# Lecture Notes: Substitutions in a Nanobody Against a Universal Stress Protein

The target is a universal stress protein from Pedobacter sp.; the sequence shown may be one domain of it.

Target sequence: MHKESTIKLIDGKFNATDAAEILFSVLDAKIRFHNIQIMSVSERFNGSTLDHEKRLGELEKSKKLVAALIVQAKNDDCEIVINSTVSLMID

Starting nanobody, the first reference: EVQLVESGGGLVQPGGSLRLSCAASGYLSSFVIVGWYRQAPGKGREFVAAITSRGYTKYADSVKGRFTISRDNSKNTVYLQMNSLRAEDTAVYYCAARLRFSDDKDYWGQGTQVTVSS

Residues are numbered sequentially along each chain. All structures and outcomes below come from computation, with effects judged at the modelled binding interface; nothing was measured.

## 1. Tyr56Gly

When Tyr56Gly was put into the binder, predicted affinity for the target fell sharply. The reference was unchanged.

Tyr56 sits in CDR2, the second binding loop. In the reference its ring lay against target residues Arg32, Asn35 and Met39, all on a helix. Glycine has no side chain to replace that ring, and the mutant could not be placed on the target with confidence. The loss of the aromatic surface probably accounts for much of the drop.

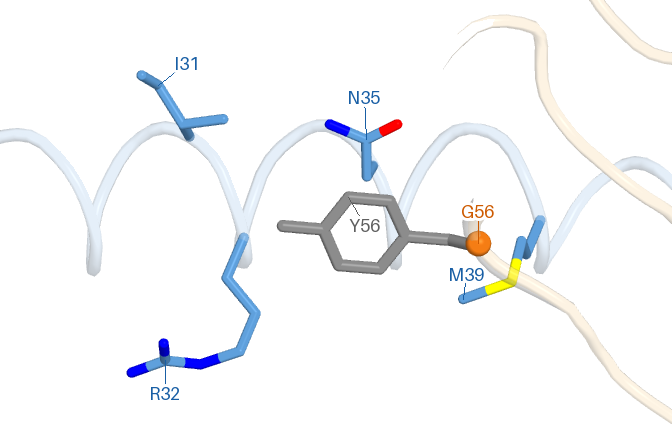
Close-up of Tyr56Gly laid onto the earlier design's pose, with the old side chain gray, the new one orange, and target residues Ile31, Arg32, Asn35 and Met39 blue. These views use one predicted model apiece and draw its polar contacts as dashes; the text counts only contacts that most of the models share.

## 2. Val32Tyr with Lys58Thr

For binding to the target, the pair Val32Tyr and Lys58Thr was predicted to be strongly harmful. The reference stayed as it was.

Val32, in CDR1, had rested against target residues Ile38 and Glu53. Lys58, at the end of CDR2, made only marginal contact with target Met39 and Ser42. The double mutant had no reliable placement. Tyrosine is much larger than valine and may not have fitted the same space, but the two substitutions came together, so the blame cannot be divided between them.

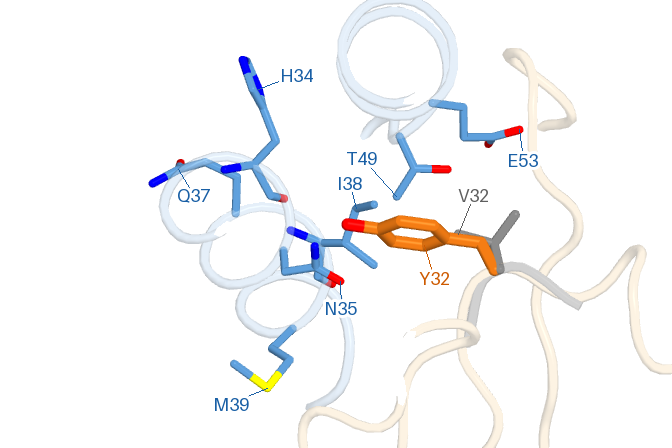
Close-up of Val32Tyr laid onto the earlier design's pose, with target residues including Ile38, Met39, Thr49 and Glu53.

## 3. Leu99Arg

Seemingly, the Leu99Arg mutant's predicted affinity for the target was about the same as that of the reference. The substitution was not carried forward.

Leu99 lies in CDR3, the third binding loop, yet it had no lasting contact with the target. Neither did the arginine that replaced it. Even a change from a greasy side chain to a charged one probably matters little where the side chain does not meet the target.

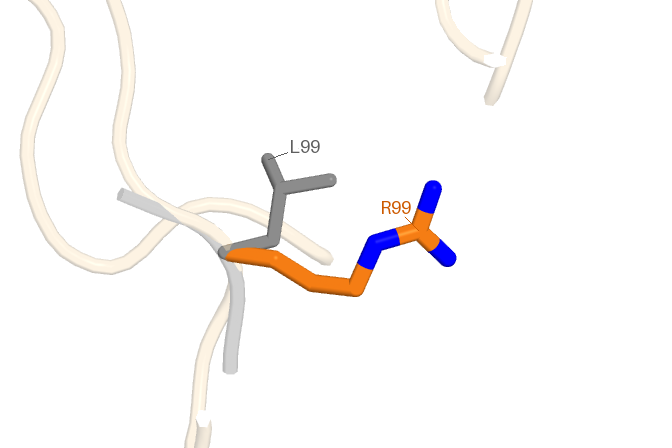
Close-up of Leu99Arg, where no target residue is close enough to be drawn.

## 4. Val32His with Tyr56Leu

When Val32His and Tyr56Leu were put into the binder together, predicted affinity for the target dropped by a large margin. The reference did not change.

The reference had Val32 against target Ile38 and Glu53, and Tyr56 against target Arg32, Asn35 and Met39. With both residues replaced, the model gave no trustworthy placement. Histidine is more polar than valine, and leucine lacks tyrosine's aromatic ring. Either change could have hurt, and this mutant does not separate them.

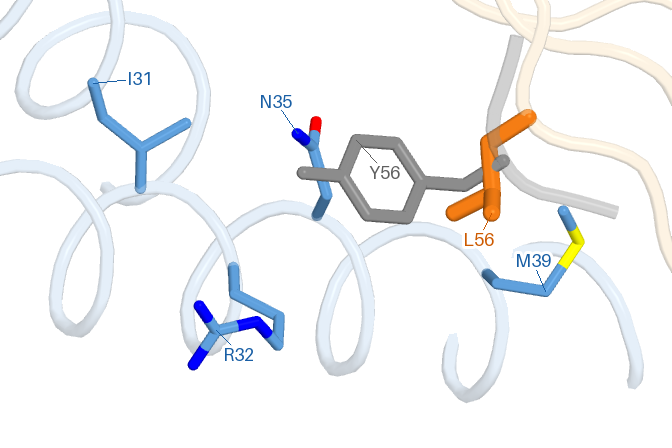
Close-up of Tyr56Leu, with target residues Ile31, Arg32, Asn35 and Met39.

## 5. Val32Ile with Ile33Leu

For binding to the target, the pair Val32Ile and Ile33Leu was predicted to be inconsequential. The reference was kept.

Both positions are in CDR1. Ile32 touched the same target residues as Val32 had, Ile38 and Glu53. Leu33 kept the contacts with target Ile38, Ser42 and Phe45, and exchanged Met39 for Val41. All four side chains are hydrophobic and similar in size, which probably explains why so little changed.

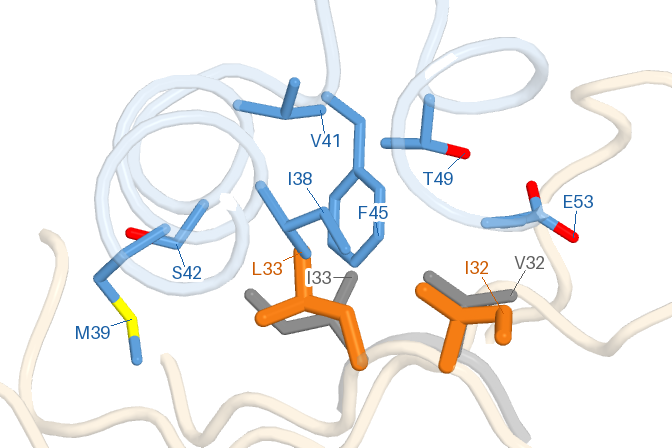
Close-up of Val32Ile and Ile33Leu, with target residues including Ile38, Val41, Ser42, Phe45 and Glu53.

## 6. Arg54Tyr

Seemingly, the Arg54Tyr mutant's affinity for the target was higher than that of the reference, a plain predicted gain. It became the new reference.

Arg54, in CDR2, had contacted target Asn35 and Glu60 and formed a salt bridge with Glu60. Tyr54 gave up that salt bridge but formed a hydrogen bond to the same glutamate. It also reached target Ile31 and Leu56 while keeping Asn35. The broader contact, partly with hydrophobic residues, may have outweighed the lost charge pairing.

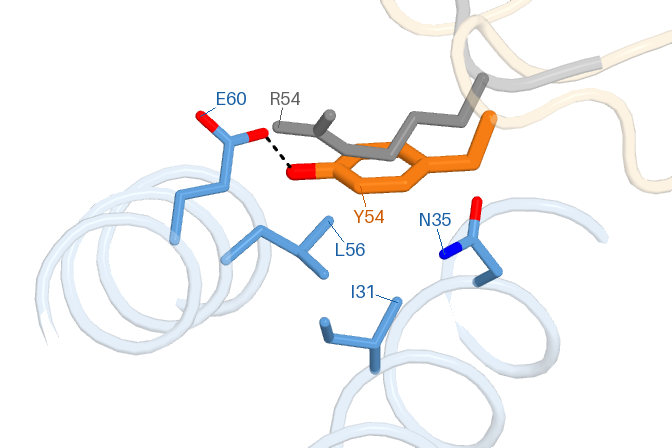
Close-up of Arg54Tyr, with target residues Ile31, Asn35, Leu56 and Glu60.

## 7. Val32His with Ala50Ser

When Val32His and Ala50Ser were put into the binder, predicted affinity for the target fell steeply. The reference, now carrying Tyr54, stayed in place.

Val32 still sat against target Ile38 and Glu53. Ala50, in CDR2, only grazed target Met39 and Ser42. The double mutant could not be positioned confidently. Polar histidine in place of valine beside Ile38 is a plausible cause, but Ala50Ser was present too, so its share remains unknown.

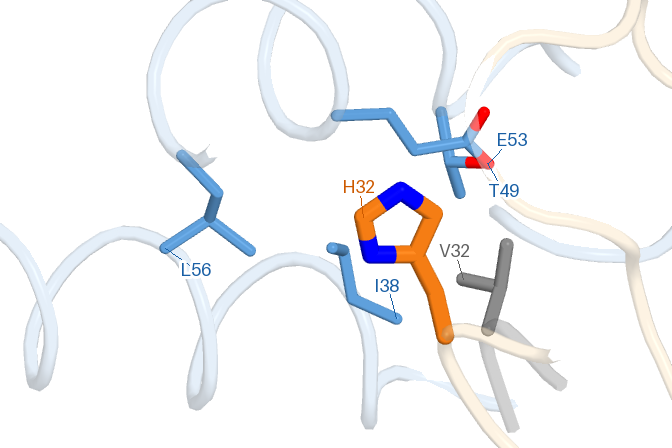
Close-up of Val32His, with target residues Ile38, Thr49, Glu53 and Leu56.

## 8. Tyr56Ser with Ala96His

For binding to the target, Tyr56Ser combined with Ala96His was predicted to be harmful, and severely so. The reference was retained.

In this reference, Tyr56 lay against target Arg32 and Asn35, while Ala96, in CDR3, met target Phe45. Neither replacement had a dependable placement. Serine is small and lacks an aromatic ring, whereas histidine is far bulkier than alanine. Both could have contributed, and the result does not say which mattered more.

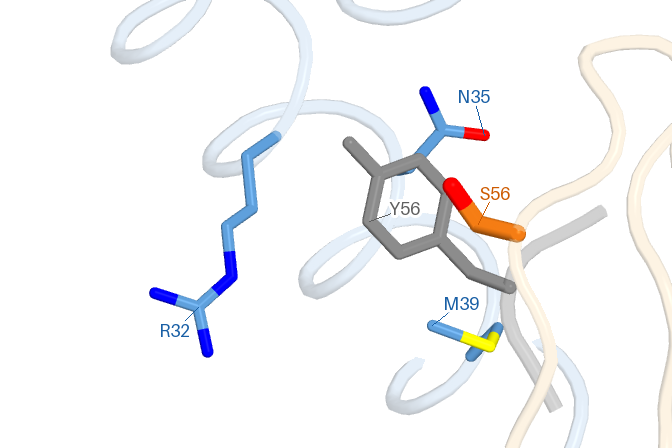
Close-up of Tyr56Ser, with target residues Arg32, Asn35 and Met39.

## 9. Tyr56Glu

Seemingly, the Tyr56Glu mutant's affinity for the target was lower than that of the reference, a plain predicted loss. The substitution was dropped.

Glu56 lost contact with target Arg32 and Asn35 and touched Met39 instead. A negative charge might have been expected to pair with Arg32, but no such pairing was modelled. Nearby, Phe47 gained contact with target Ser42 and Ala50 with Met39, while Thr52 lost its packing against Asn35. Putting a charged, non-aromatic side chain against Met39 was probably a poor exchange for the ring.

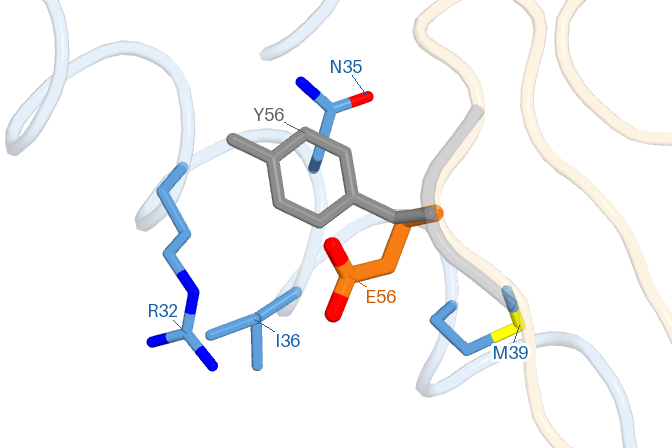
Close-up of Tyr56Glu, with target residues Arg32, Asn35, Ile36 and Met39.

## 10. Tyr56Thr with Phe101Tyr

When Tyr56Thr and Phe101Tyr were put into the binder, predicted affinity for the target fell plainly. The reference remained.

Thr56 made only faint contact with target Asn35 and Met39, in place of the ring against Arg32 and Asn35. In CDR3, Phe101 had contacted target Glu53 and hydrogen-bonded to it through its own backbone; Tyr101 kept little of this. Threonine's smaller, non-aromatic side chain likely contributed, but contacts weakened at both positions, so the loss cannot be assigned to one.

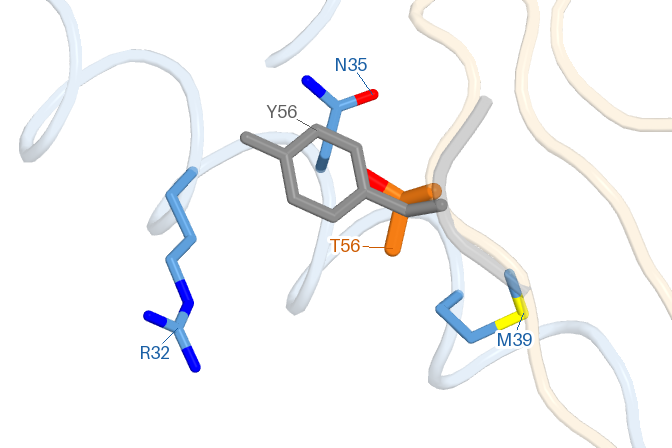
Close-up of Tyr56Thr, with target residues Arg32, Asn35 and Met39.

## 11. Val32Tyr with Thr52Tyr

For binding to the target, the pair Val32Tyr and Thr52Tyr was predicted to be harmful, again by a large margin. The reference held.

Val32 had its usual neighbors, target Ile38 and Glu53. Thr52, in CDR2, contacted target Asn35 and formed a hydrogen bond to it. With tyrosine at both positions, no dependable placement emerged. Two much larger side chains may have been too bulky here, though their effects were not separated.

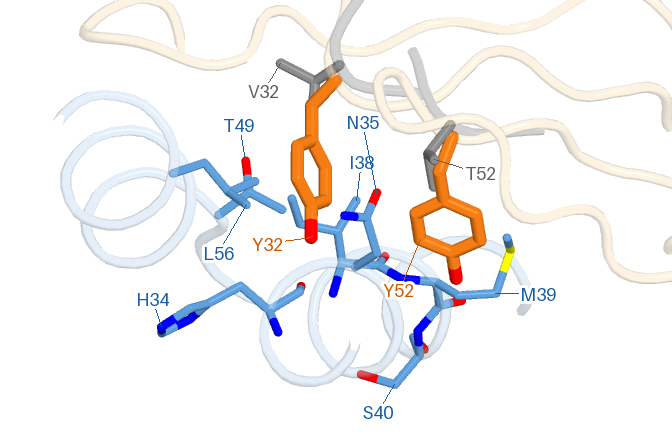
Close-up of Val32Tyr and Thr52Tyr laid onto the earlier design's pose, with target residues including Asn35, Ile38, Met39 and Leu56.

## 12. Tyr54Asn with Tyr56Gly

Seemingly, the affinity of the Tyr54Asn and Tyr56Gly mutant for the target was far lower than that of the reference, as predicted. Neither substitution was kept.

Tyr54 had covered target Ile31, Asn35, Leu56 and Glu60, with a hydrogen bond to Glu60; Tyr56 had covered Arg32 and Asn35. Removing both rings left no confident placement. Tyr56Gly alone had already been predicted to be very damaging in the starting design, so this result says little about asparagine at position 54.

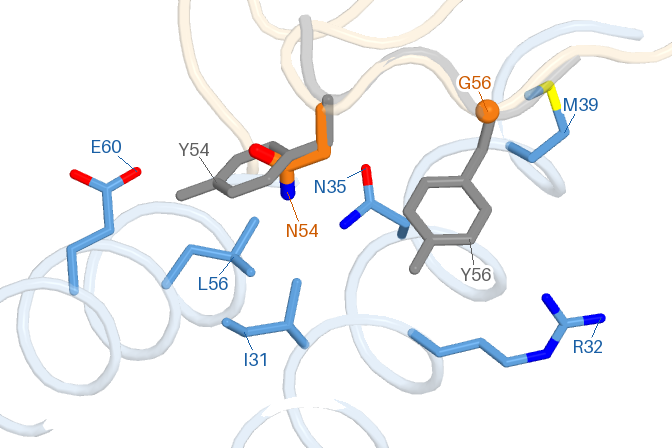
Close-up of Tyr54Asn and Tyr56Gly laid onto the earlier design's pose, with target residues including Ile31, Arg32, Asn35, Leu56 and Glu60.

## 13. Val32Ile with Tyr56Phe

When Val32Ile and Tyr56Phe were put into the binder, predicted affinity for the target rose plainly. The double mutant became the new reference.

Ile32 kept Val32's contacts with target Ile38 and Glu53. Phe56 kept Arg32 and Asn35 and added Ile31 and Met39. Elsewhere, Asp103 gained contact with target Leu50, while Tyr54 lost Ile31 and its hydrogen bond to Glu60. Phenylalanine keeps the aromatic ring without the polar hydroxyl, which may suit the hydrophobic neighbors. The pair alone does not show which substitution helped.

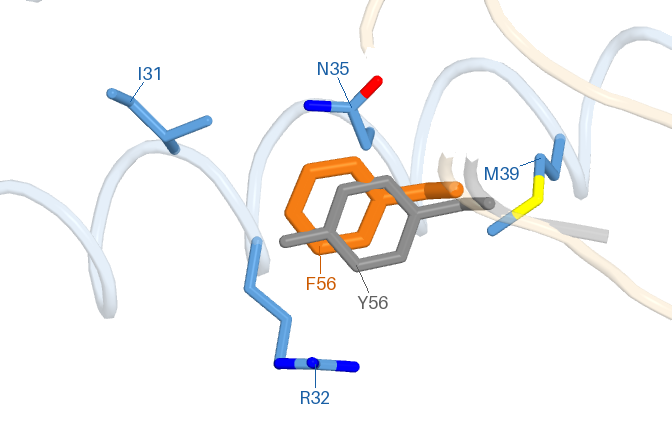
Close-up of Tyr56Phe, with target residues Ile31, Arg32, Asn35 and Met39.

## 14. Ile32Val

For binding to the target, Ile32Val was predicted to be inconsequential. The reference kept Ile32.

Val32 met the same target residues, Ile38 and Glu53, and Tyr54 regained contact with target Ile31. This reversal was informative: with valine restored and Phe56 still present, the predicted affinity held. The preceding gain therefore probably came mostly from Tyr56Phe. Valine and isoleucine, both hydrophobic and close in size, appeared interchangeable here.

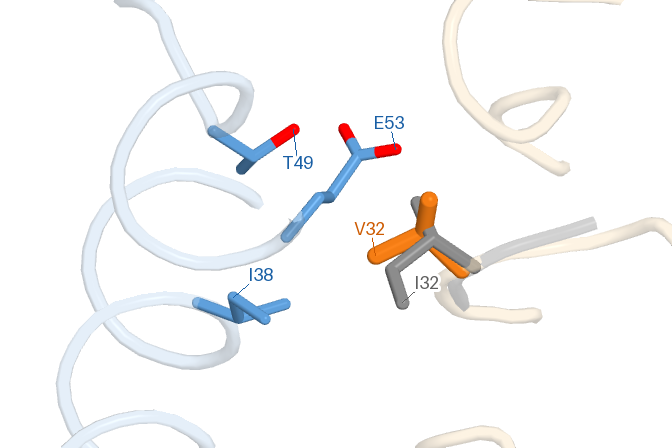
Close-up of Ile32Val, with target residues Ile38, Thr49 and Glu53.

## 15. Tyr54Thr with Phe56Tyr

Seemingly, the affinity of the Tyr54Thr and Phe56Tyr mutant for the target was much lower than that of the reference, as predicted. The reference was unchanged.

Tyr54 had contacted target Asn35, Leu56 and Glu60; Thr54 kept only a hydrogen bond to Asn35. Tyr56 held Arg32 and Asn35 but lost Ile31 and Met39. Phe101 also lost its packing against target Leu50 and Glu53, despite small gains by Ile33, Tyr37 and Phe47. Threonine's smaller surface was probably a major factor, but the paired change leaves some doubt.

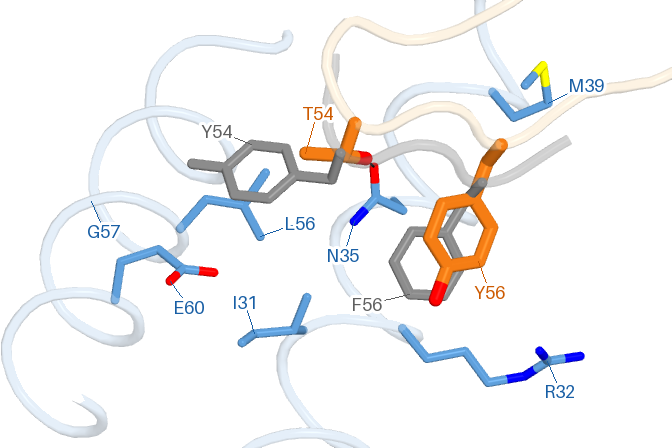
Close-up of Tyr54Thr and Phe56Tyr, with target residues including Ile31, Arg32, Asn35, Met39, Leu56 and Glu60.

## 16. Ile33Tyr with Asp103Asn

When Ile33Tyr and Asp103Asn were put into the binder, predicted affinity for the target rose plainly. This mutant became the reference.

Tyr33 kept target Ile38 and Ser42 and exchanged Met39 for Phe45. In CDR3, Asp103 had hydrogen-bonded to target Ser48 and to the backbone of Thr49; Asn103 kept only slight contact with Leu50. Neighboring Asp104 gained a hydrogen bond to Ser48. These mixed changes do not clearly explain the gain, nor do they show which substitution produced it.

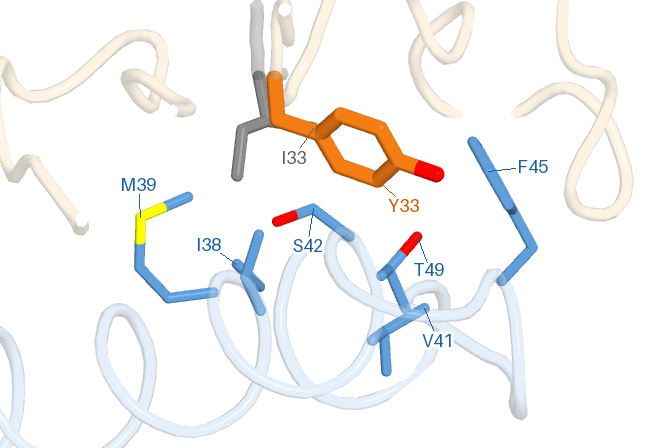
Close-up of Ile33Tyr, with target residues including Ile38, Met39, Ser42 and Phe45.

## 17. Tyr33Val

For binding to the target, Tyr33Val was predicted to be inconsequential. The reference kept Tyr33.

Val33 still touched target Ile38 and Ser42 but lost Phe45. Arg98, in CDR3, regained contact with Phe45, while Thr52 lost Ile38. With Asn103 still in place, the tyrosine at position 33 was evidently not essential to the predicted affinity. That hints at a role for Asp103Asn in the preceding gain, but Asn103 was never tried with the original Ile33.

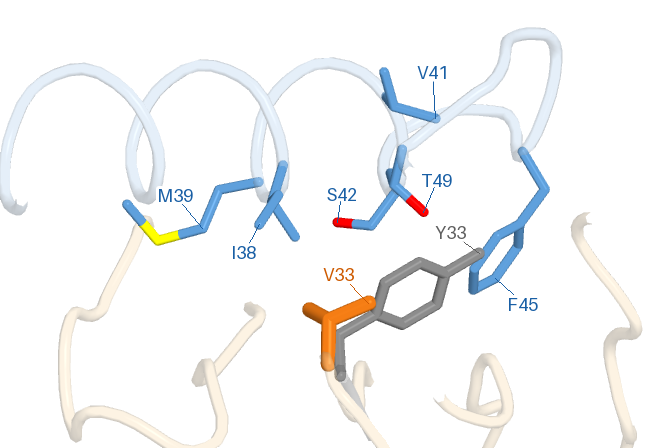
Close-up of Tyr33Val, with target residues including Ile38, Met39, Ser42 and Phe45.

## 18. Phe56Leu

Seemingly, the Phe56Leu mutant's affinity for the target was lower than that of the reference, a plain predicted loss. The substitution was not adopted.

Leu56 kept target Asn35 and gained Ile36 and Met39, but lost Arg32. Thr52 also lost contact with Ile38, and Tyr54 with Asn35. Leucine is hydrophobic but not aromatic, so greasiness alone was probably not enough at this position.

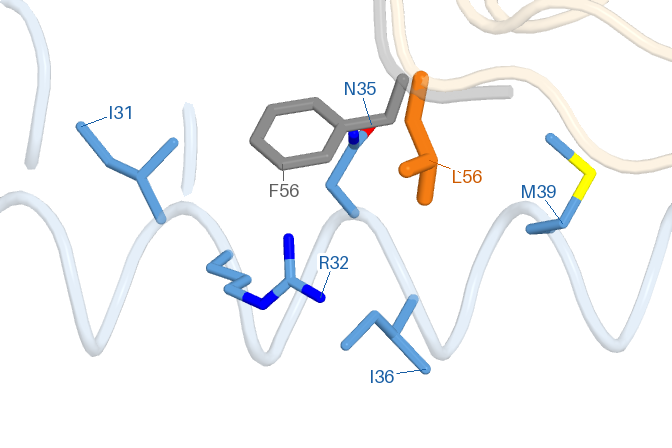
Close-up of Phe56Leu, with target residues Ile31, Arg32, Asn35, Ile36 and Met39.

## The best design

The best design was the mutant from section 16. It differed from the start by Val32Ile, Ile33Tyr, Arg54Tyr, Tyr56Phe and Asp103Asn. Its predicted affinity was far higher than the starting design's, though its modelled interface earned only moderate confidence.

Final sequence: EVQLVESGGGLVQPGGSLRLSCAASGYLSSFIYVGWYRQAPGKGREFVAAITSYGFTKYADSVKGRFTISRDNSKNTVYLQMNSLRAEDTAVYYCAARLRFSNDKDYWGQGTQVTVSS

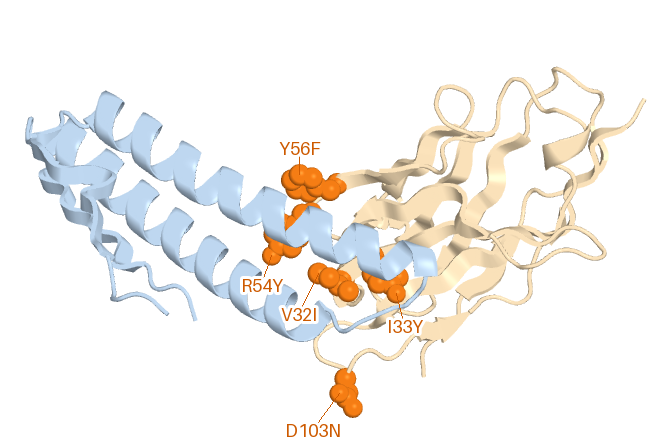
The whole final complex, with the target pale blue, the binder pale orange, and the side chains that differ from the start shown as orange spheres.

## What this target wants from a binder

The predictions favor an aromatic side chain at binder position 56, facing the target helix around Arg32, Asn35 and Met39. Phenylalanine appeared better than tyrosine. Glycine, glutamate and leucine each lowered predicted affinity on their own; serine and threonine did so only alongside other changes.

At position 54, they favor tyrosine over arginine, near target Asn35, Leu56 and Glu60. Asparagine and threonine appeared in poor mutants, but never alone.

At position 32, they favor a compact hydrophobic residue, valine or isoleucine, against target Ile38 and Glu53. Tyrosine and histidine are best avoided, with the caution that each was tried only in pairs. Position 33 looks tolerant: isoleucine, leucine, tyrosine and valine all appeared in mutants that held or gained affinity.

In CDR3, asparagine at 103 is promising but unproven by itself. Phe101, beside target Glu53, and Ala96, beside target Phe45, are sensible to keep, although their replacements were never isolated. Position 99 offers little leverage, since its side chain does not meet the target.

The broader lesson is to place aromatic rings where CDR2 meets the helix, keep position 32 small and greasy, and test paired substitutions separately before trusting either one.